The target is a DUF1493 domain-containing protein from Pseudomonas.

Target sequence: MDRKLLDEVVIFYQENLGFGKRDFETLSFATRINQDLGVDGDDSNDLVPPFFQHFQVDITEYDCLRYFHPEGFGPFFYRRPKDKERRGSRAFTFGMLYQAALTKKWCQAVFESAQWRSERLYERTEELPVRGFVIRR

Starting minibinder sequence: MSPLERVEETFKEFAKVAKETKGLEAMFVFQPPYDPKDKRVEASLFILDDDNKIVLVISAKSNKEGELTFYLSEGESDEEEEVTVEEAIAIIAA

This is the structural model for those sequences.
Amino acid sequence: MDRKLLDEVVIFYQENLGFGKRDFETLSFATRINQDLGVDGDDSNDLVPPFFQHFQVDITEYDCLRYFHPEGFGPFFYRRPKDKERRGSRAFTFGMLYQAALTKKWCQAVFESAQWRSERLYERTEELPVRGFVIRR
Amino acid sequence: MSPLERVEETFKEFAKVAKETKGLEAMFVFQPPYDPKDKRVEASLFILDDDNKIVLVISAKSNKEGELTFYLSEGESDEEEEVTVEEAIAIIAA
Repeated sequence: MDRKLLDEVVIFYQENLGFGKRDFETLSFATRINQDLGVDGDDSNDLVPPFFQHFQVDITEYDCLRYFHPEGFGPFFYRRPKDKERRGSRAFTFGMLYQAALTKKWCQAVFESAQWRSERLYERTEELPVRGFVIRR
Repeated sequence: MSPLERVEETFKEFAKVAKETKGLEAMFVFQPPYDPKDKRVEASLFILDDDNKIVLVISAKSNKEGELTFYLSEGESDEEEEVTVEEAIAIIAA
């Protein structure tokens, strides 16, 4: 299995949200898109639904409220789910995103149980060939 | 045959046994290493019930020489035990 799909997922992320330079330099499968990269609410909607459509992922089991808060919490707290597991508290890792593209199916139990490697995916000097980013060898 | 290719073939056999003996589905989880010359393997096969809950997890790890070791845990237990291929098949089929 080569890195072609991994690079495609990374490029897709860069095209839709963009990495900060430090975030790209430390990117691993264990990187938490919601908790480490601060993706939440409307930002997640710019990434995750287009991702599932592009990679043709079966999302029958996907529940976005497990991972992402709706933005703009205020006097409208009546829209907050009563189930604590649906308040954006679960980690949404880059590994889960990659695996969804690989298997074409979101599987909550597997993805939340898997141990995602914290090994850096790119050298610090590498850049993606998108919007001023170039992978340099 | 690379260690990853051997794991893929072995996990296909485990998935086949799970499907044929118990009608269970399986999901392969693999994280490619950064270095394409790194032949070490760390992969898992999740065997699932009809509700997509985890029944078994079989993990494969290789050493630097490409020798594979398999580990098995039940359900979502953190406790795993080293198993041979034959032991894993027996457990899956049991």

Every structure and every effect on binding described here is a computational prediction rather than a measurement.

Does D35S in the binder bring a gain, a loss or no change?

Prediction: Essentially no change. Neither aspartate nor serine at this loop position keeps a steady contact with the target. The starting sequence remains the working design.

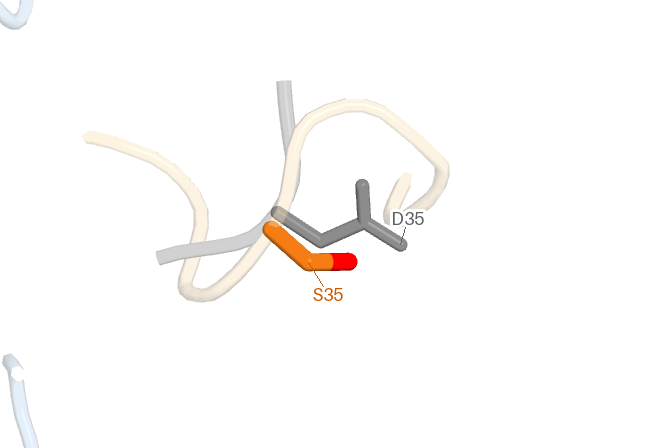
D35S, with the old side chain gray and the new one orange; target residues, blue in close-ups, are too distant to appear here. Dashes in these pictures mark polar contacts in a single prediction; only those that persist from model to model count as bonds in the text.

Does a variant with F30P and D35S outperform the working design?

Prediction: Yes, by a wide margin. In the binder's first strand, F30 rests against target M1, whereas P30 meets target L102. Nearby, binder P32 gains contacts with target M1, R117 and L121. Since D35S alone makes no difference, the proline probably deserves the credit, perhaps for reshaping the approach to the following loop. Both replacements enter the working design.

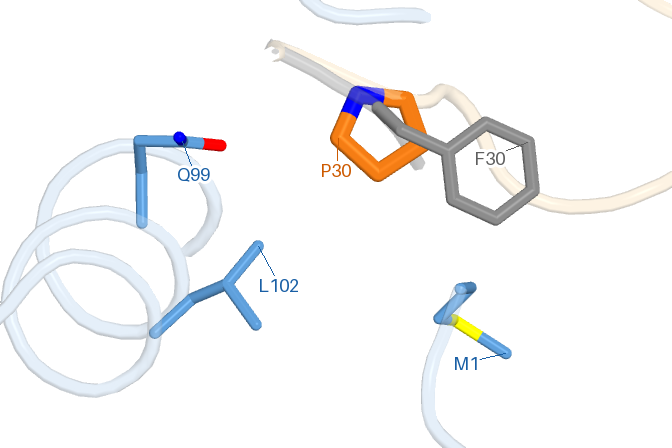
F30P beside target M1, Q99 and L102.

Suppose the budget covers only variants expected to bind better. Does M27F with L48F qualify?

Prediction: It doesn't; computed binding falls sharply. Binder M27, on the first strand, touches target T103, C107 and V110, and binder L48, on the second, shares V110. The variant cannot be placed reliably on the target. Two rings may crowd this patch, but their effects cannot be separated here.

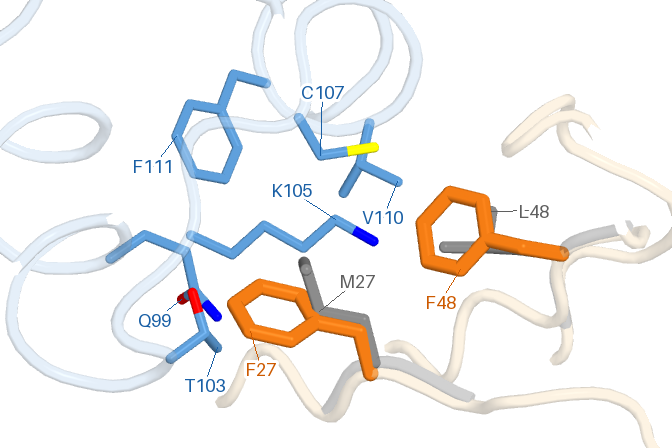
M27F and L48F laid onto the working design's pose, near target T103, C107 and V110.

Were the binder to carry P32W, how would it fare?

Prediction: Likely worse than the working design. Binder P32 nestles against target M1, F29, R117 and L121, and its backbone hydrogen-bonds to R117. Tryptophan reaches target E119 and R120 but gives up M1, F29 and that bond, suggesting that compact proline seats this loop better.

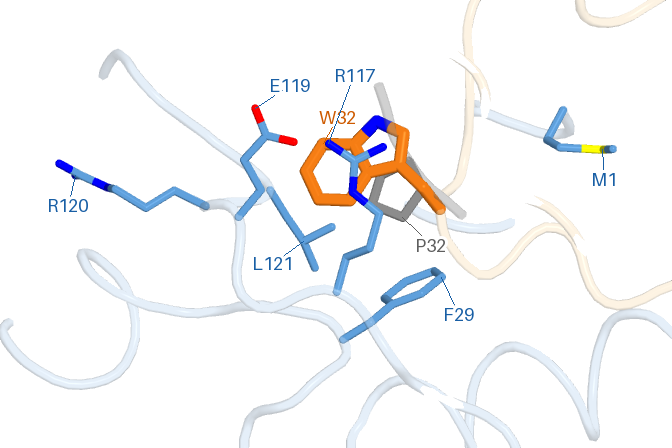
P32W among target M1, F29, R117, E119, R120 and L121.

Gain, loss or no change from Q31Y?

Prediction: A large loss. The binder's loop residue Q31 hydrogen-bonds to the target backbone at Q115 and R117. Tyrosine still leans on R117 but makes neither bond. Glutamine's amide can both donate and accept hydrogen bonds, which probably suits this exposed backbone.

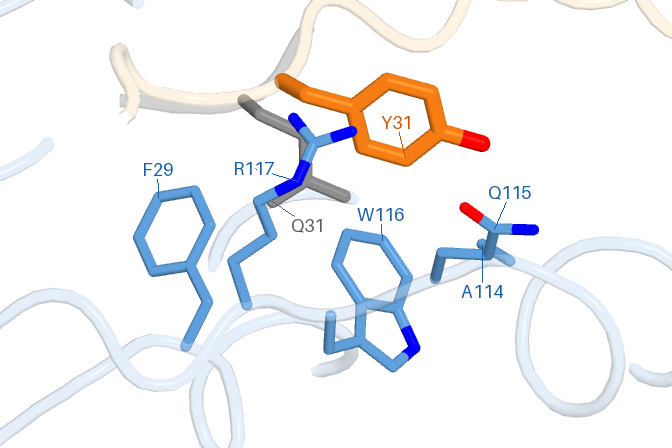
Q31Y beside target Q115, W116 and R117.

Does the Q31H variant outperform the working design?

Prediction: No, it falls far short. No dependable bound arrangement emerges, so histidine's contacts are unknown. Although polar, its ring may be unable to reproduce glutamine's bonds to the backbone of target Q115 and R117.

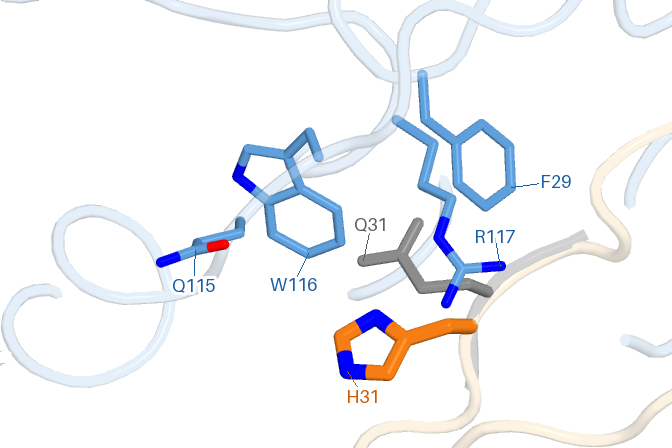
Q31H with target F29, Q115, W116 and R117.

If only improved predicted binding earns a place, does V29L qualify?

Prediction: It doesn't; modelled binding goes down. V29, in the binder's first strand, lies against target Q99 and W116. Leucine keeps only W116 here, and binder P32 stops packing against target R117. The smaller, beta-branched valine may fit both the strand and the available space better.

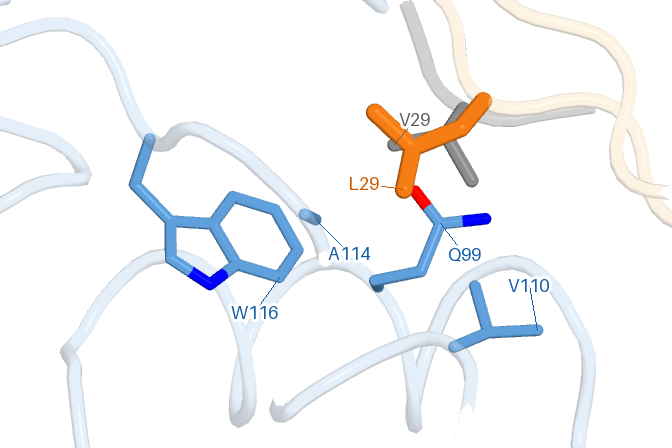
V29L near target Q99, V110, A114 and W116.

How would a binder carrying P32Y and F46W fare?

Prediction: Likely far worse than the working design. Binder P32 sits against target M1, F29, R117 and L121, while F46, on the binder's second strand, covers target V110 and A114. With both enlarged, the binder has no trustworthy placement. Either replacement, or both, could be responsible.

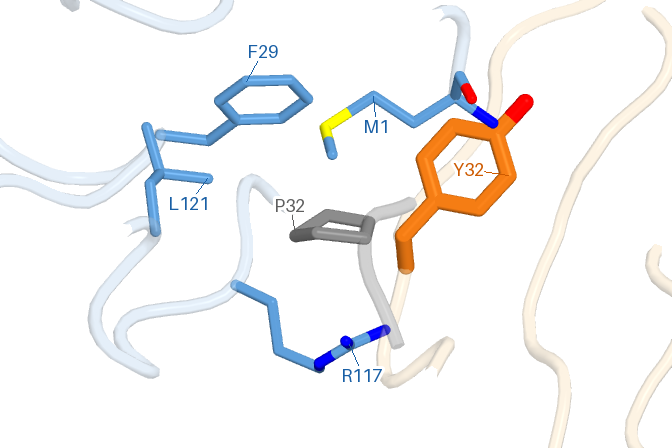
P32Y laid onto the working design's pose, beside target M1, F29, R117 and L121.

Is Q31N with D78E a gain, a loss or no change?

Prediction: A loss. Binder N31 keeps the bonds to the backbone of target Q115 and R117, but packs against W116 instead of R117. Binder P32 loses target L121, and binder Y34 loses target R117. Binder loop position 78 has no lasting contact either way. The shorter amide may pull its loop out of place, though neither replacement is tested alone.

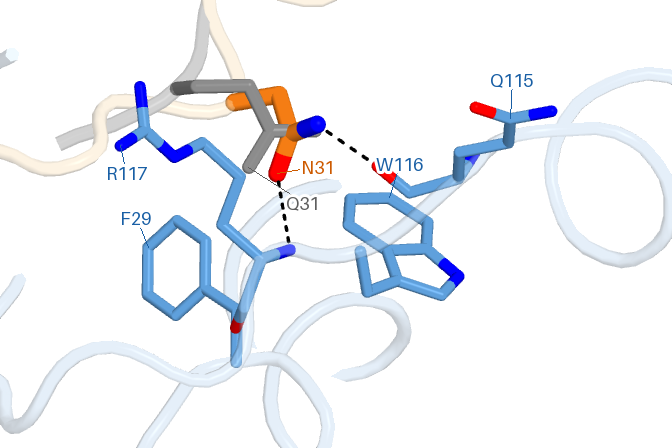
Q31N beside target F29, Q115, W116 and R117.

Does the N52E variant outperform the working design?

Prediction: No, it underperforms badly. N52, in a binder loop, hydrogen-bonds to target E61 and K105. Glutamate forms a salt bridge with K105 but brings its negative charge close to E61. That repulsion and the lost bond to E61 plausibly outweigh the new pairing.

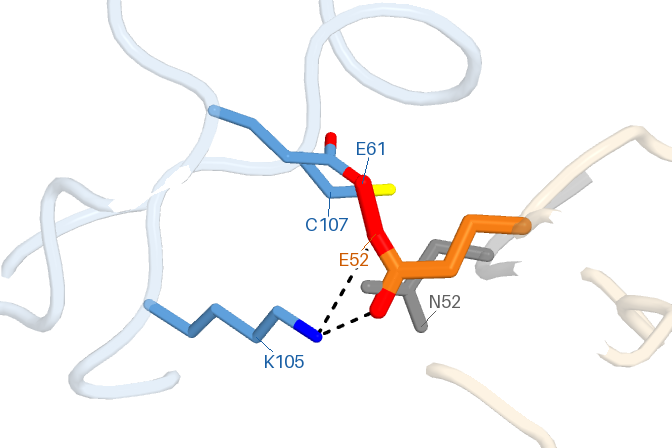
N52E with target E61, K105 and C107.

On a budget reserved for predicted improvements, does L4E qualify?

Prediction: It qualifies; computed binding goes up. In the working design, L4 of the binder's first helix has no stable contact with the target. Glutamate hydrogen-bonds to the backbone of target M1, which probably explains the gain even though binder P32 no longer packs against target R117. L4E joins the working design.

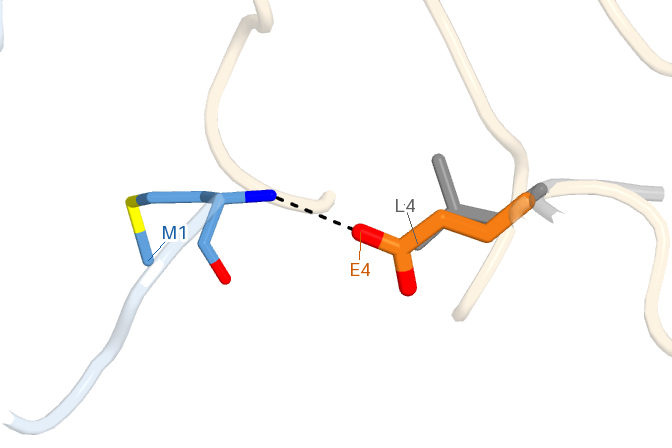
L4E beside target M1.

Were the binder to carry P30I and N52W, how would it fare?

Prediction: Likely much worse than the working design. Binder P30 now rests on target M1 and L102, whereas isoleucine only grazes target M1 and F29. Binder W52 spreads over target E61, K105 and C107 but lacks asparagine's hydrogen bond to E61. Each site gives something up, so the blame cannot be assigned to one.

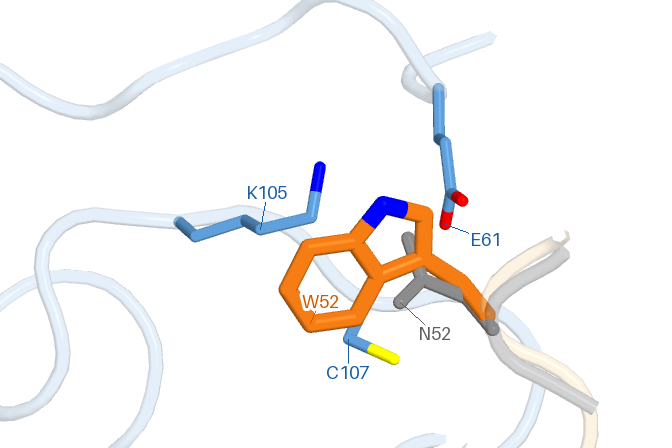
N52W with target E61, K105 and C107.

Gain, loss or no change from Y34W?

Prediction: A loss. The binder's loop residue Y34 lies against target R117. Tryptophan keeps that contact and adds target E119, so the contacts alone do not explain the decline.

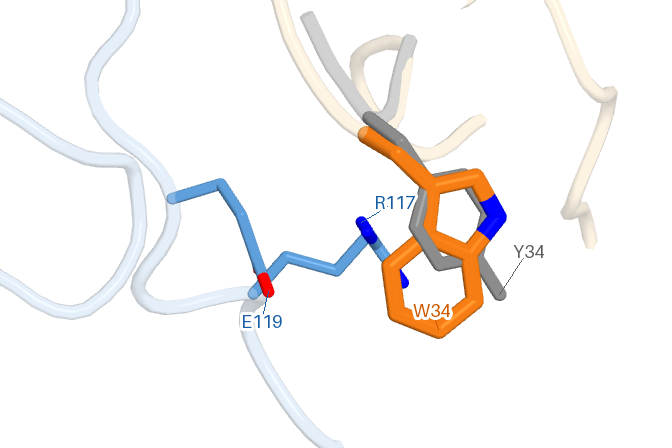
Y34W beside target R117 and E119.

Does the M27Q variant outperform the working design?

Prediction: No, it does far worse. Glutamine retains methionine's contacts with target T103 and V110 and adds a hydrogen bond to target Q99, but loses C107. This largely nonpolar patch may repay too little of the cost of stripping water from an amide.

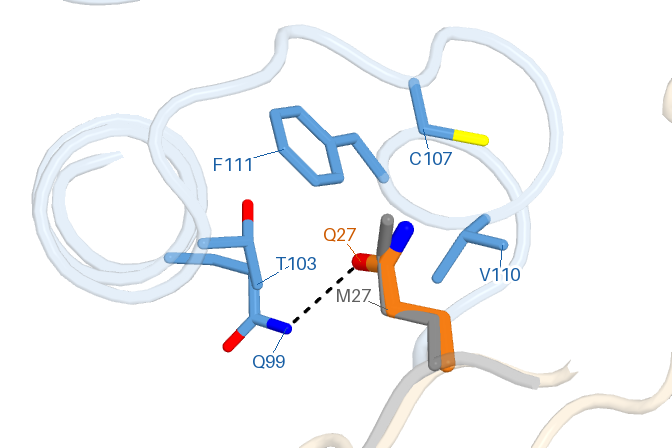
M27Q among target Q99, T103, C107 and V110.

With room only for variants expected to bind better, does M27P make the cut?

Prediction: It doesn't; predicted binding drops steeply, and no convincing complex forms. Proline lacks methionine's reach toward target T103, C107 and V110. It may also distort the strand beside binder F28, whose backbone hydrogen-bonds to target Q99.

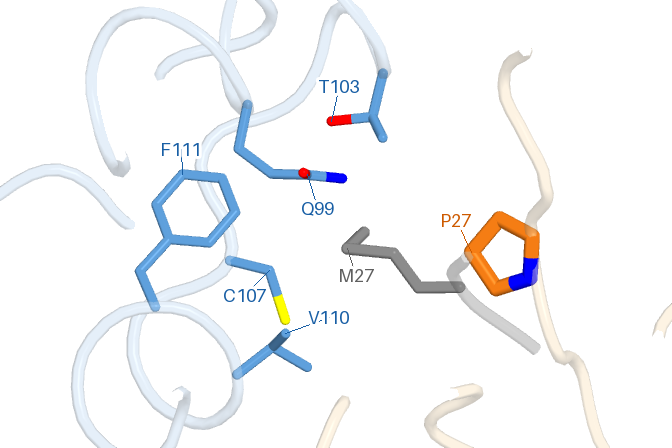
M27P laid onto the working design's pose, near target Q99, T103, C107 and V110.

How would V29L fare now that the binder carries E4?

Prediction: Likely worse than the working design, as before. This time leucine keeps both of valine's partners, target Q99 and W116, so losing Q99 cannot account for both results. A preference for valine's size and shape remains plausible, although the contacts do not show it.

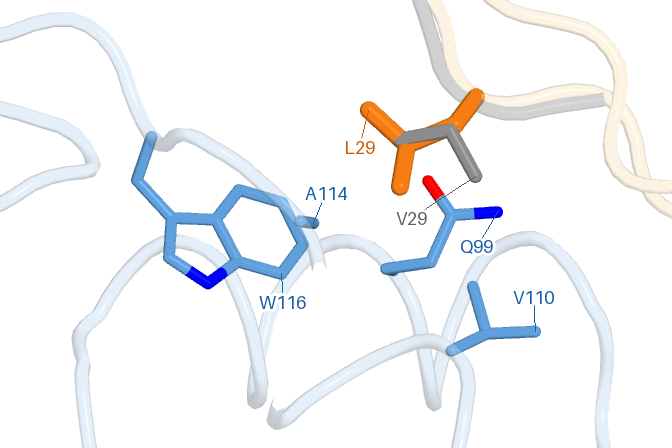
V29L with target Q99, V110, A114 and W116.

Gain, loss or no change from M27F alone?

Prediction: A large loss. Phenylalanine keeps target T103, C107 and V110 and adds Q99 and F111. Elsewhere, binder P30 loses target M1, and binder P32 regains its packing against target R117. A rigid ring may shift the strand where flexible methionine adapts. M27F is thus damaging without L48F, whose own effect remains unknown.

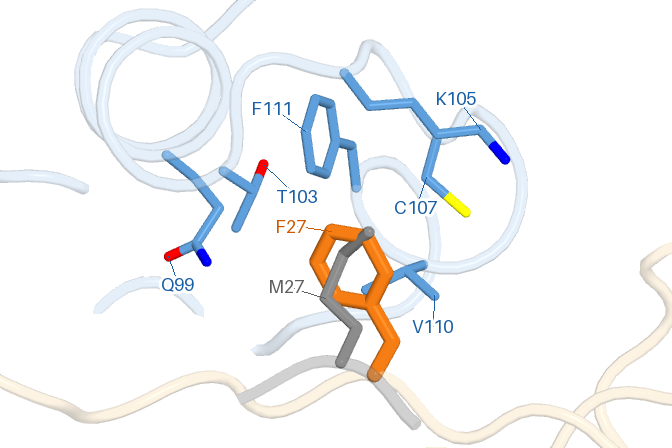
M27F among target Q99, T103, C107, V110 and F111.

The best design carries L4E, F30P and D35S, and is predicted to bind far better than the start.

Final sequence: MSPEERVEETFKEFAKVAKETKGLEAMFVPQPPYSPKDKRVEASLFILDDDNKIVLVISAKSNKEGELTFYLSEGESDEEEEVTVEEAIAIIAA

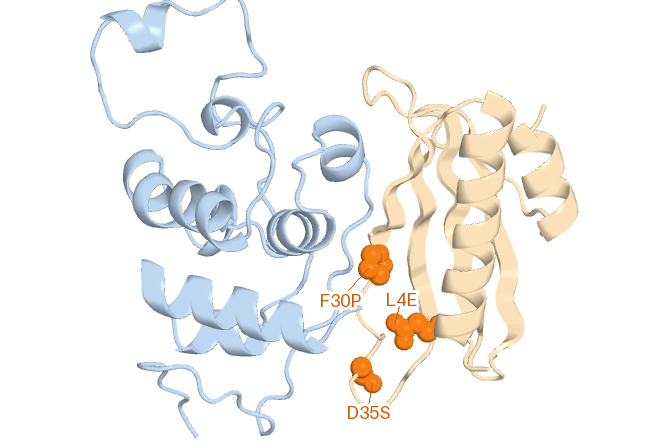
The final complex, with the target pale blue, the binder pale orange and the side chains changed by L4E, F30P and D35S as orange spheres.

The predictions favor a binder whose first strand fits closely against the target: flexible, nonpolar methionine at 27 for target T103, C107 and V110, compact valine at 29 for target Q99 and W116, and proline at 30 for target M1 and L102. Binder F46 and L48 extend the nonpolar contact around target V110, though neither is varied alone.

In the following loop, they favor glutamine at 31 to bond with the backbone of target Q115 and R117, proline at 32 against target M1, F29 and L121, and tyrosine at 34 against target R117. Glutamate at binder position 4 suits the backbone of target M1, and neutral asparagine at 52 suits target E61. Binder position 35 accepts aspartate or serine.

The predictions argue against extra bulk at binder positions 29, 32 and 34, rings at 27 or 31, a polar amide at 27, and negative charge beside target E61. Touching more target residues does not by itself improve predicted binding.